The target is large ribosomal subunit protein eL22, from Sar.

Target sequence: MALFKKKGHGPQKKVNLKFSIDCGKVVEDKVLIMRDFEKYLRERIKVEGKKGNLGTAVNLSSSASAINLHSEIPFSKRYLKYFTKKYLKKVKIAEYLRVVATEKSKYELKYLKIHNDEEEEEA

Starting binder: GKFEELNLNEEQFEEIYEENDGDFDDFIDAIQDLYFEYRGGAFDIYEEGDKIYFEIMDDENEEISKEIEYLVKQFLEFYEKKEKEAQ

The two are predicted to dock like this:
Amino acid sequence: MALFKKKGHGPQKKVNLKFSIDCGKVVEDKVLIMRDFEKYLRERIKVEGKKGNLGTAVNLSSSASAINLHSEIPFSKRYLKYFTKKYLKKVKIAEYLRVVATEKSKYELKYLKIHNDEEEEEA
Amino acid sequence: GKFEELNLNEEQFEEIYEENDGDFDDFIDAIQDLYFEYRGGAFDIYEEGDKIYFEIMDDENEEISKEIEYLVKQFLEFYEKKEKEAQ
């Protein structure tokens, strides 16, 4: 196998990528506020080296319980995971949550299992 | 864990590889999670055709970038060995 380094998130080719982050359980518990999370992502994600301006090629939106991202340029799903984890640390809830890949293009925020469920019911 | 306690070597790659049943995407996700906790940085590794690519996120720190490049190279060497063993 040959190893190649890519720099940045250049808009060299048109693609059709769709990613999502399911926050349903966390939003219902009022641990996460979707509007604040979306705003953080919009301000932090770089397109062509620029923060705060997604342009027309990357479309970020939120529903009541999920973040949705559509990209017409190459975009790494793990870039989305990275900023999600940084946000959870910023708002000091990262110790309660993990970001889990549930499908190739989907992540979900799930609670960590703590102390053999002393404080939570088992499913 | 703490930065000084993270040791990304062949033994740790083997443990993580087995914990993820040898799945390429899960293995990479696990390595990234450990590196994020170690340095707060991130990278991606993905296949496109018959080639492996990597991308460093927030690469303004040259020392971190070189560390990630070394880690990705170690990952590739480990993964190629595993693919040969699976033949």
């Amino acid at each position: 196998m040959a190893l190649f380094k890519k720099k940045g998130h250049g808009p060299q080719k048109k693609v059709n990528l769709k990613f999502s982050i399911d926050c349903g359980k966390v939003v219902e518990d009022k641990v996460l506020i979707m509007r604040d999370f979306e705003k953080y992502l919009r301000e932090r994600i770089k397109v062509e080296g620029k923060k705060g301006n997604l342009g027309t090629a990357v479309n970020l939106s939120s529903s009541a319980s999920a973040i949705n991202l559509h990209s017409e340029i190459p975009f790494s799903k793990r870039y989305l995971k990275y900023f999600t984890k940084k946000y959870l640390k910023k708002v000091k809830i990262a110790e309660y949550l993990r970001v889990v890949a549930t499908e190739k293009s989907k992540y979900e925020l799930k609670y960590l299992k703590i102390h053999n469920d002393e404080e939570e019911e088992e499913a | 864990g703490k930065f000084e306690e993270l040791n990304l070597n062949e033994e740790q790659f083997e443990e993580i590889y087995e914990e993820n049943d040898g799945d390429f995407d899960d293995f990479i996700d696990a390595i990234q999670d450990l590196y994020f906790e170690y340095r707060g940085g991130a990278f991606d590794i993905y296949e496109e055709g018959d080639k492996i690519y990597f991308e460093i996120m927030d690469d303004e720190n040259e020392e971190i970038s070189k560390e990630i490049e070394y880690l990705v190279k170690q990952f590739l060497e480990f993964y190629e060995k595993k693919e040969k063993e699976a033949q």

Every structure here is a prediction, and every verdict on binding is computed from those models rather than measured.

We begin with two substitutions in the binder, asparagine in place of Asp33 and valine in place of Ile52. Together they are predicted to be harmful. In the starting design, Asp33 forms salt bridges with the target's Lys81 and Lys85, while Ile52 rests against target Met1 and pairs its backbone with Ala2 and Phe4. The variant has no reliable placement on the target. Losing the charge or shortening the hydrophobic side chain could be responsible, and the starting design remains our working design.

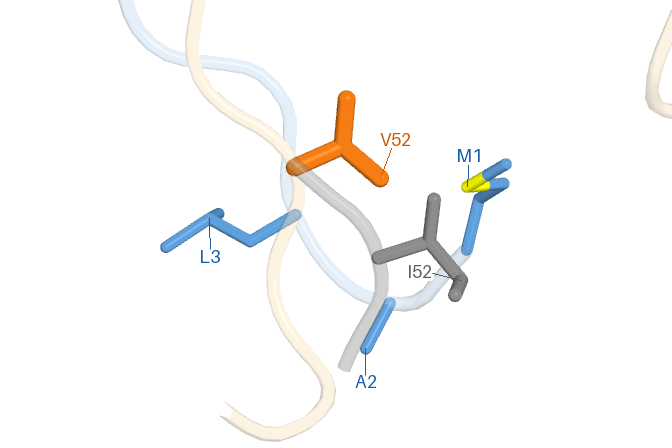
Valine in place of Ile52 near Met1, Ala2 and Leu3, with the old side chain gray, the new one orange and target residues blue. In every panel, a dashed line is a polar contact in that particular model; the discussion ignores those that don't recur across predictions.

Next we try tyrosine in place of Phe54, which is predicted to be harmless. This residue sits on the binder's second strand, lying against the target's Leu3, Phe4 and Lys5 and making backbone hydrogen bonds with Phe4 and Lys6. Tyrosine preserves all of that. The ring seems to suffice, with nothing gained from the hydroxyl, so phenylalanine stays.

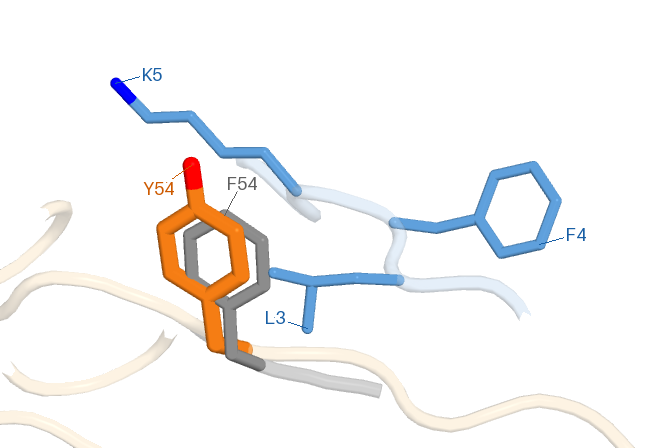
Tyrosine in place of Phe54, with the target's Leu3, Phe4 and Lys5.

One position back, we put glutamate in place of Tyr53. The predicted effect is negative. Tyrosine lies against the target's Phe4 and Lys6, and with glutamate the model cannot settle on a bound arrangement. An acid near a lysine might sound attractive, but it is probably a poor replacement for a ring beside Phe4. We keep the tyrosine.

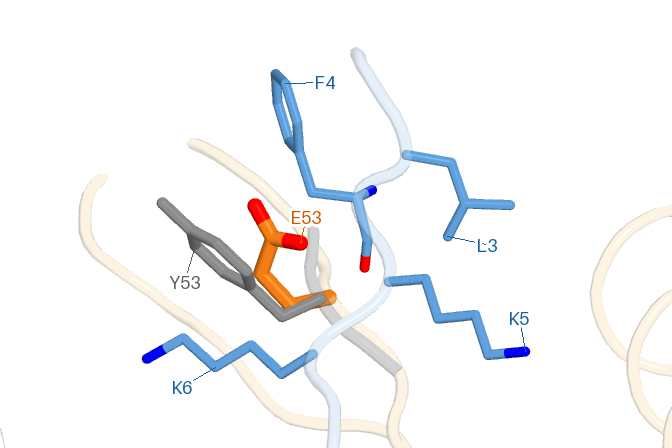
Glutamate in place of Tyr53, laid onto the earlier pose, with target residues Leu3 through Lys6.

With glycine in place of Ala42, the modelled interface improves. This loop alanine sits against the target's Tyr82, which glycine only grazes, but the binder's nearby Gly40 gains a backbone hydrogen bond to target Lys86. Glycine permits backbone angles that alanine disfavors, so the loop may fit the target helix more easily. This becomes the working design.

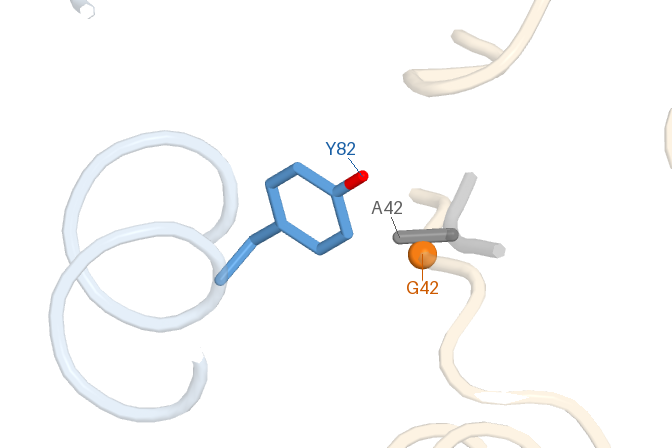
Glycine in place of Ala42, beside the target's Tyr82.

Now consider tyrosine in place of Phe43, on the binder's first strand. It is predicted to diminish binding. The phenylalanine has only glancing contact with the target's Arg78, yet the variant cannot be positioned with confidence. The contacts don't explain this, though the hydroxyl might disturb the binder's own packing. We leave it behind.

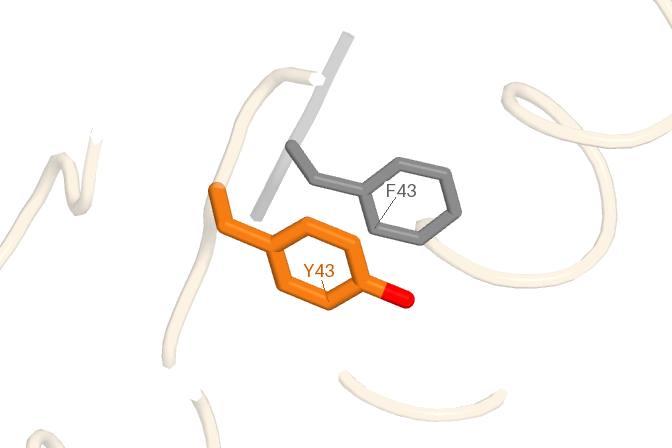
Tyrosine in place of Phe43, with no target residue near enough to be drawn.

This step combines glutamate in place of Asp25 with asparagine in place of Phe54, and the modelled interface deteriorates sharply. Asp25, on the binder's second helix, has a backbone hydrogen bond to target Arg78 and salt bridges with Arg78 and Lys104. Phe54 covers the target's Leu3, Phe4 and Lys5. No dependable pose survives. Since glutamate retains the charge, the missing ring is a natural suspect, but we cannot separate the two substitutions, and neither is kept.

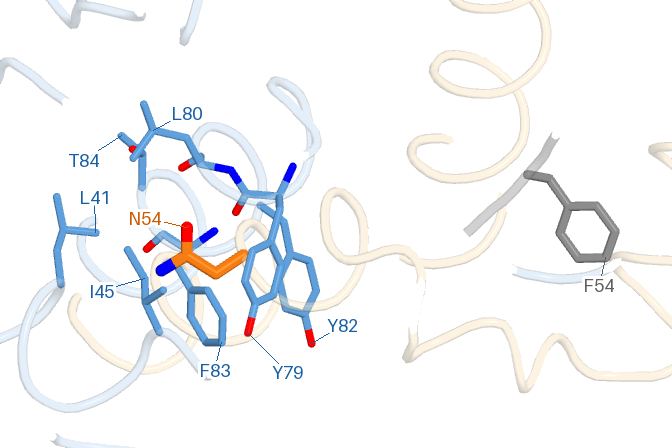
Asparagine in place of Phe54, laid onto the earlier pose, with target residues including Leu41, Ile45, Tyr79, Tyr82 and Phe83.

We turn to phenylalanine in place of Met57, together with threonine in place of Ser65. The pair is predicted to boost binding. Methionine, in a binder loop, nestles against the target's Arg78, Tyr79 and Tyr82. Phenylalanine keeps those neighbors and reaches Ser76 too, and a flat ring plausibly suits a patch of tyrosines and arginine.

On the third helix, Thr65 just brushes target Lys5, where serine had no lasting contact. The binder also gains a backbone hydrogen bond between its Ile45 and target Arg78, and contact between its Leu76 and target Met1. The credit belongs to the pair, and both enter the working design.

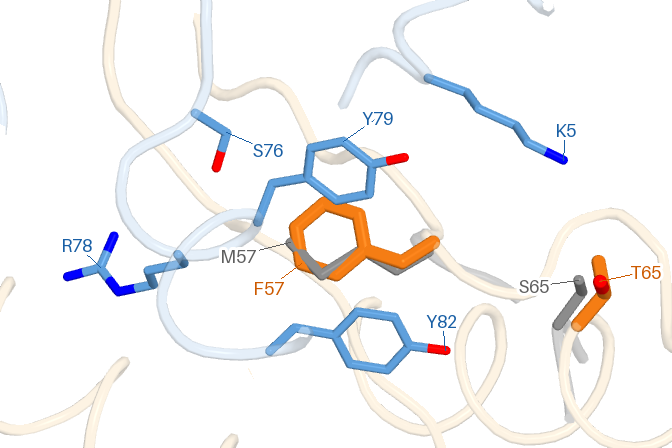
Phenylalanine in place of Met57 and threonine in place of Ser65, with the target's Lys5, Ser76, Arg78, Tyr79 and Tyr82.

Back on the second strand, we try phenylalanine in place of Tyr53 and serine in place of Phe54. This is predicted to be harmful. Position 53 gives up its packing on target Phe4 and only skims Leu3. Serine hardly reaches the target residues that Phe54 covered, and the backbone hydrogen bonds there disappear. The binder's Val72 and Leu76 also lose their hold on target Leu3 and Met1, respectively. This suggests that a large ring at 54 helps seat the target's N-terminal segment, although position 53 may contribute. Both are dropped.

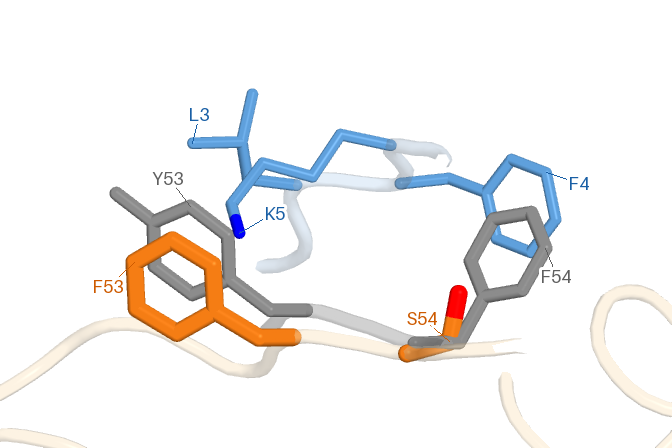
Phenylalanine in place of Tyr53 and serine in place of Phe54, with the target's Leu3, Phe4 and Lys5.

For aspartate in place of Ile28 with tryptophan in place of Glu80, the predicted effect is negative. Asp28 trades isoleucine's packing on target Arg78 for a salt bridge, but the binder's Asp25 loses its own bridge to that arginine, and Ile45 loses its hydrogen bond to it. Meanwhile, Trp80 makes no stable contact, where glutamate touched target Met1 and bonded to its backbone. The new salt bridge may simply displace an old one. The working design stands.

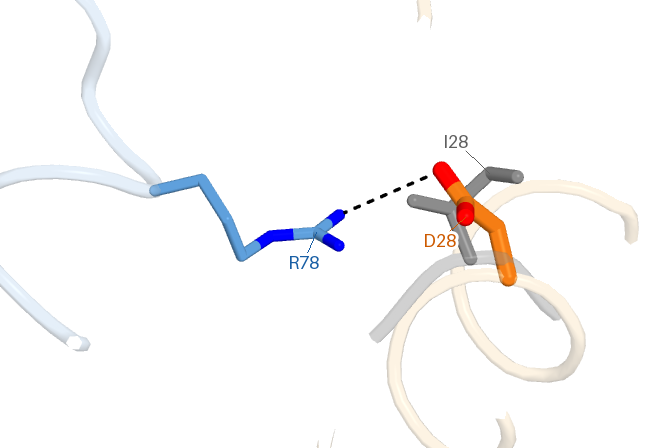
Aspartate in place of Ile28, beside the target's Arg78.

Then come serine in place of Asp33 and asparagine in place of Ile45, which are predicted to diminish binding greatly. Serine scarcely reaches the target's Lys81 and Lys85, so those salt bridges go. Asn45 hydrogen-bonds to target Arg78, as isoleucine did through its backbone, and the binder's Gln32 gains a bond to it as well. But binder Asp25 loses its bridge to Arg78, Ile28 its packing there, and Ile52 its backbone pairing with target Ala2. Both variants lacking the acid at 33 fare badly, which hints that it matters, though each has a second substitution. We discard the pair.

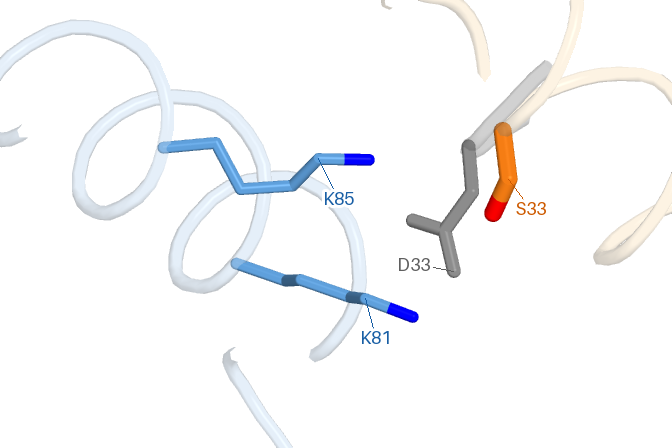
Serine in place of Asp33, with the target's Lys81 and Lys85.

Near the end of the third helix, leucine in place of Glu83 is predicted to be helpful. Glutamate has no persistent partner on the target, whereas leucine settles against Met1. Farther away, the binder's Gln32 gains a hydrogen bond to target Lys81. The likely benefit is more hydrophobic cover for an oily methionine side chain, and we carry the leucine forward.

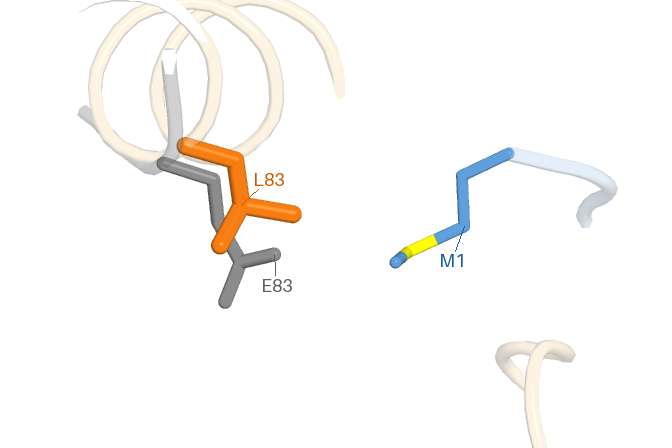
Leucine in place of Glu83, beside the target's Met1.

With asparagine in place of Asp58, the modelled interface is about as good as before. This loop aspartate touches the target's Tyr82 and hydrogen-bonds to it. Asparagine keeps the bond, though not the packing, so the charge appears dispensable here. Without a gain, aspartate stays.

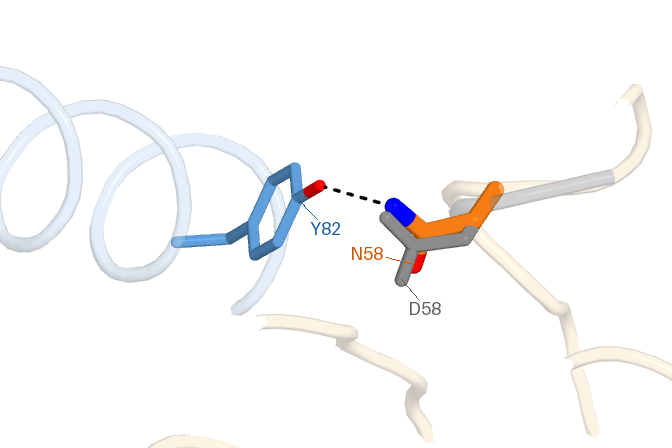
Asparagine in place of Asp58, beside the target's Tyr82.

What about aspartate in place of Gly40? The predicted effect is neutral. In the working design, this glycine makes only light contact with the target's Tyr82 and Lys86. Aspartate forms salt bridges with Lys86 and Lys89, but the binder's Asp29 and Gln32 lose their hydrogen bonds to target Lys81. The gains and losses may cancel, and we retain glycine.

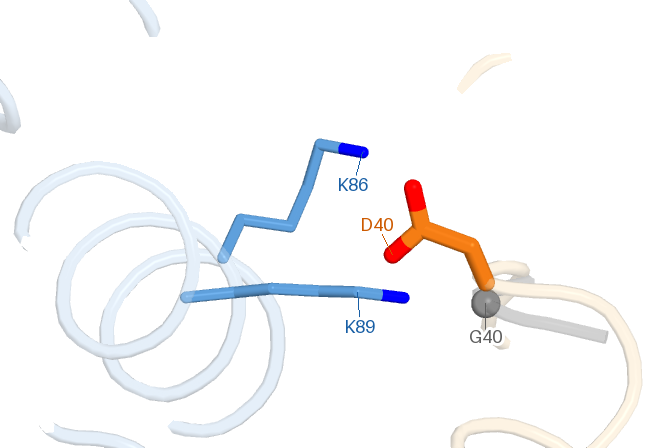
Aspartate in place of Gly40, with the target's Lys86 and Lys89.

Serine in place of Phe43 and glutamate in place of Asp59 make up the next step. Their predicted effect is strongly negative. Beforehand, Phe43 is only marginally in contact with target Arg78, and Asp59 with target Lys46. Afterward, there is no trustworthy pose. Such slight contacts cannot account for that. A structural role for Phe43 would fit both this and the tyrosine result, but Glu59 could also be involved. Neither goes forward.

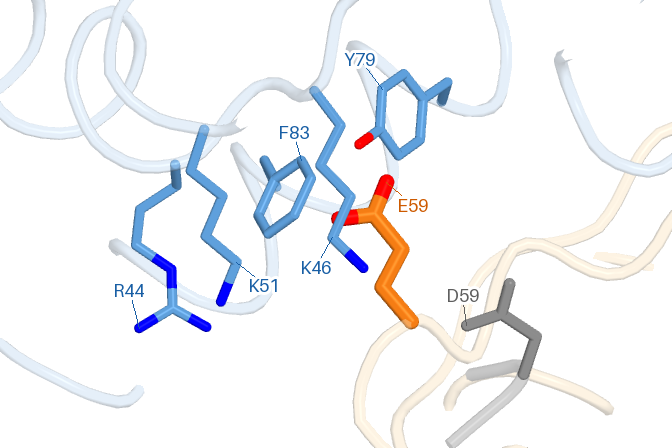
Glutamate in place of Asp59, laid onto the earlier pose, with the target's Arg44, Lys46, Lys51, Tyr79 and Phe83.

Glutamine in place of Glu80 is predicted to be harmless. It preserves glutamate's hydrogen bond to the backbone of target Met1, while the packing against that residue fades. A neutral amide can make such a bond, so the charge seems unnecessary. The working design is unchanged.

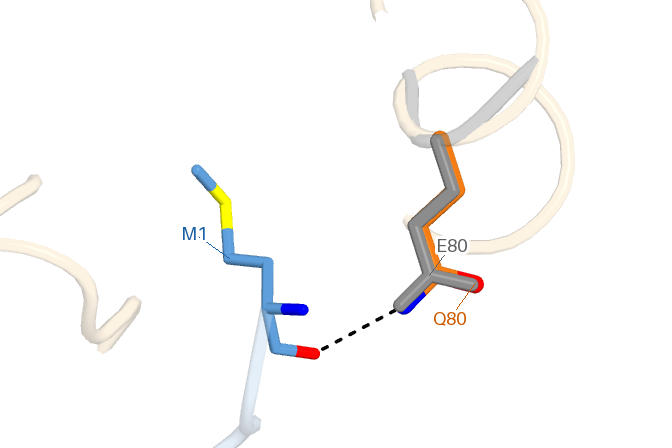
Glutamine in place of Glu80, beside the target's Met1.

On the second helix, we put glycine in place of both Asp25 and Phe36, and the modelled interface deteriorates. Gly25 keeps the backbone hydrogen bond to target Arg78 but cannot form the salt bridges with Arg78 and Lys104. Phe36 had spread across the target's Tyr82, Lys85, Lys86 and Lys89, whose long lysine stems offer hydrophobic surface. Gly36 has just a backbone bond to Lys89. New packing of binder Asp29 on Arg78 apparently cannot compensate, and glycines may also loosen the helix. We keep both original residues.

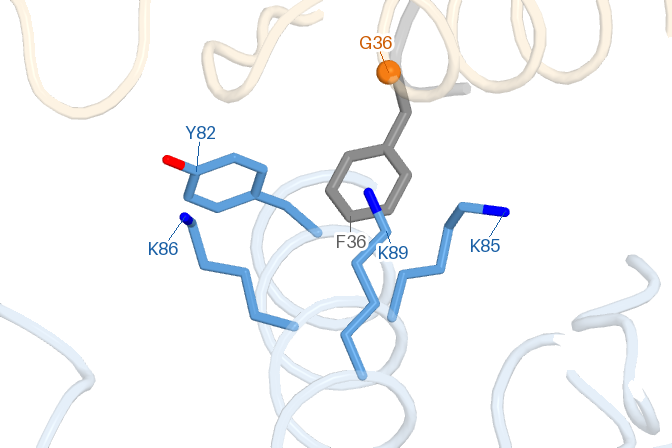
Glycine in place of Phe36, with the target's Tyr82, Lys85, Lys86 and Lys89.

Methionine in place of Glu80 leaves predicted binding essentially unchanged. It lies against target Met1 without glutamate's hydrogen bond, while the binder's own Leu76 and Tyr79 lose contact with that residue. Taken with the glutamine result, this suggests that either bonding or packing can serve at position 80. Glutamate, which does both, stays.

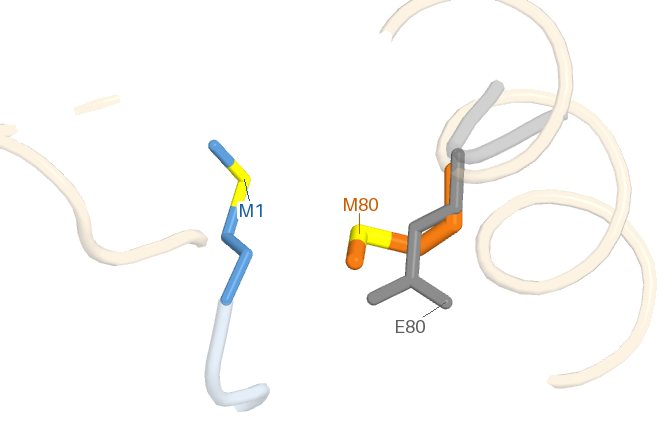
Methionine in place of Glu80, beside the target's Met1.

Now we try leucine in place of Glu60, which is predicted to be very harmful. This loop glutamate forms a salt bridge with target Lys46. Leucine finds no steady partner, and the whole binder shifts. Its Asp29 moves to the target's Lys86 and Lys89 and its Gln32 to Tyr82, while Asp25 and Ile28 let go of Arg78. The bridge to Lys46 probably helps fix the binder's orientation, and we keep it.

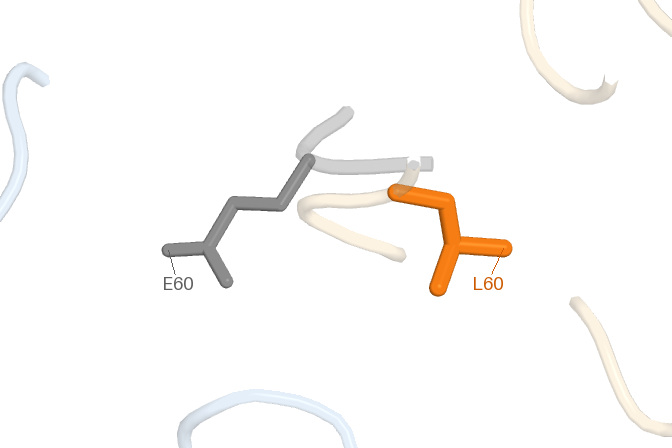
Leucine in place of Glu60, with the old binder laid onto the new pose and no target residue close enough to be drawn.

With aspartate in place of Gln32 and leucine in place of Ile52, the predicted effect is positive. Glutamine had packed against and hydrogen-bonded to the target's Arg78 and Lys81. Aspartate instead forms a salt bridge with Lys85, a sensible match for this basic helix. Leucine keeps isoleucine's packing on target Met1 and Leu3 and its backbone pairing with Ala2 and Phe4.

Elsewhere, binder Gly40 regains its backbone bond to target Lys86 and binder Tyr46 bonds to Lys6, while Asp29 loses a backbone bond to Lys81. We cannot say which substitution matters more, and both are adopted.

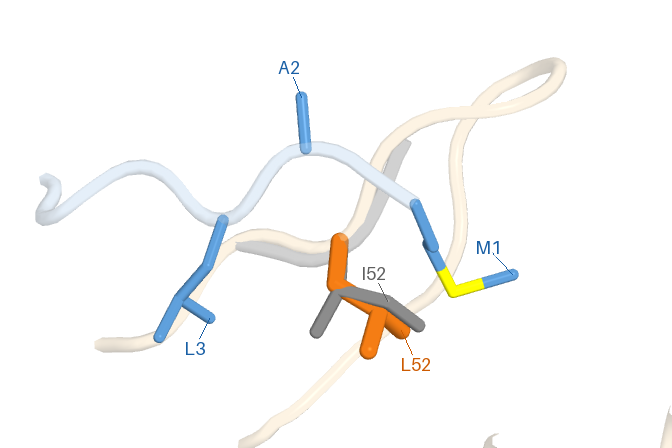
Leucine in place of Ile52, with the target's Met1, Ala2 and Leu3.

That gives us the best design of the run, carrying Asp32, Gly42, Leu52, Phe57, Thr65 and Leu83. Its interface is modelled with confidence, and it is predicted to bind far better than the starting design.

Final binder: GKFEELNLNEEQFEEIYEENDGDFDDFIDAIDDLYFEYRGGGFDIYEEGDKLYFEIFDDENEEITKEIEYLVKQFLEFYEKKLKEAQ

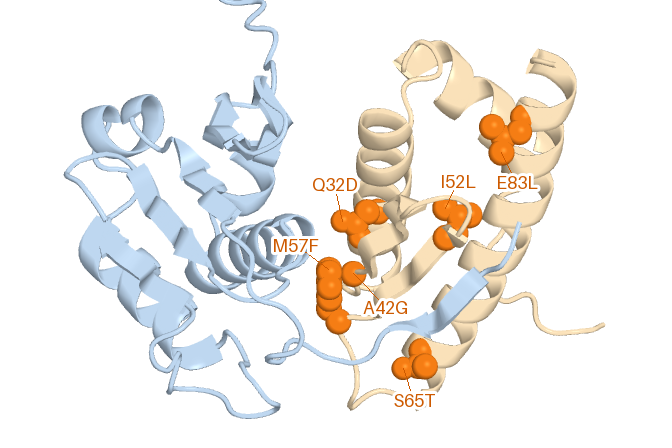
The final complex, with the target pale blue, the binder pale orange and the side chains that differ from the start as orange spheres.

So what does this target want? At its N-terminal segment, the predictions favor a binder strand that pairs backbone to backbone through positions 52 and 54, with an aliphatic residue at 52 and aromatic rings at 53 and 54. They also favor hydrophobic cover for target Met1 and Leu3, supplied by the binder's Val72, Leu76, Tyr79 and Leu83.

Around the target's basic helix, they favor acids at binder positions 25, 29, 32, 33 and 44, facing Arg78, Lys81 and Lys85. These work alongside packing from Ile28, Phe36 and Phe57, with glycine at 42 in the adjoining loop. Binder Glu60 supplies an apparent anchor at target Lys46, while positions 58 and 80 can do without their charge.

The models argue against an acid at 53, a hydrophobic leucine at 60 and replacing Phe43. From paired substitutions, they also caution against small residues at 36 and 54 and against removing the acids at 25 and 33. And an added salt bridge is no sure gain in predicted binding when existing contacts are lost along the way.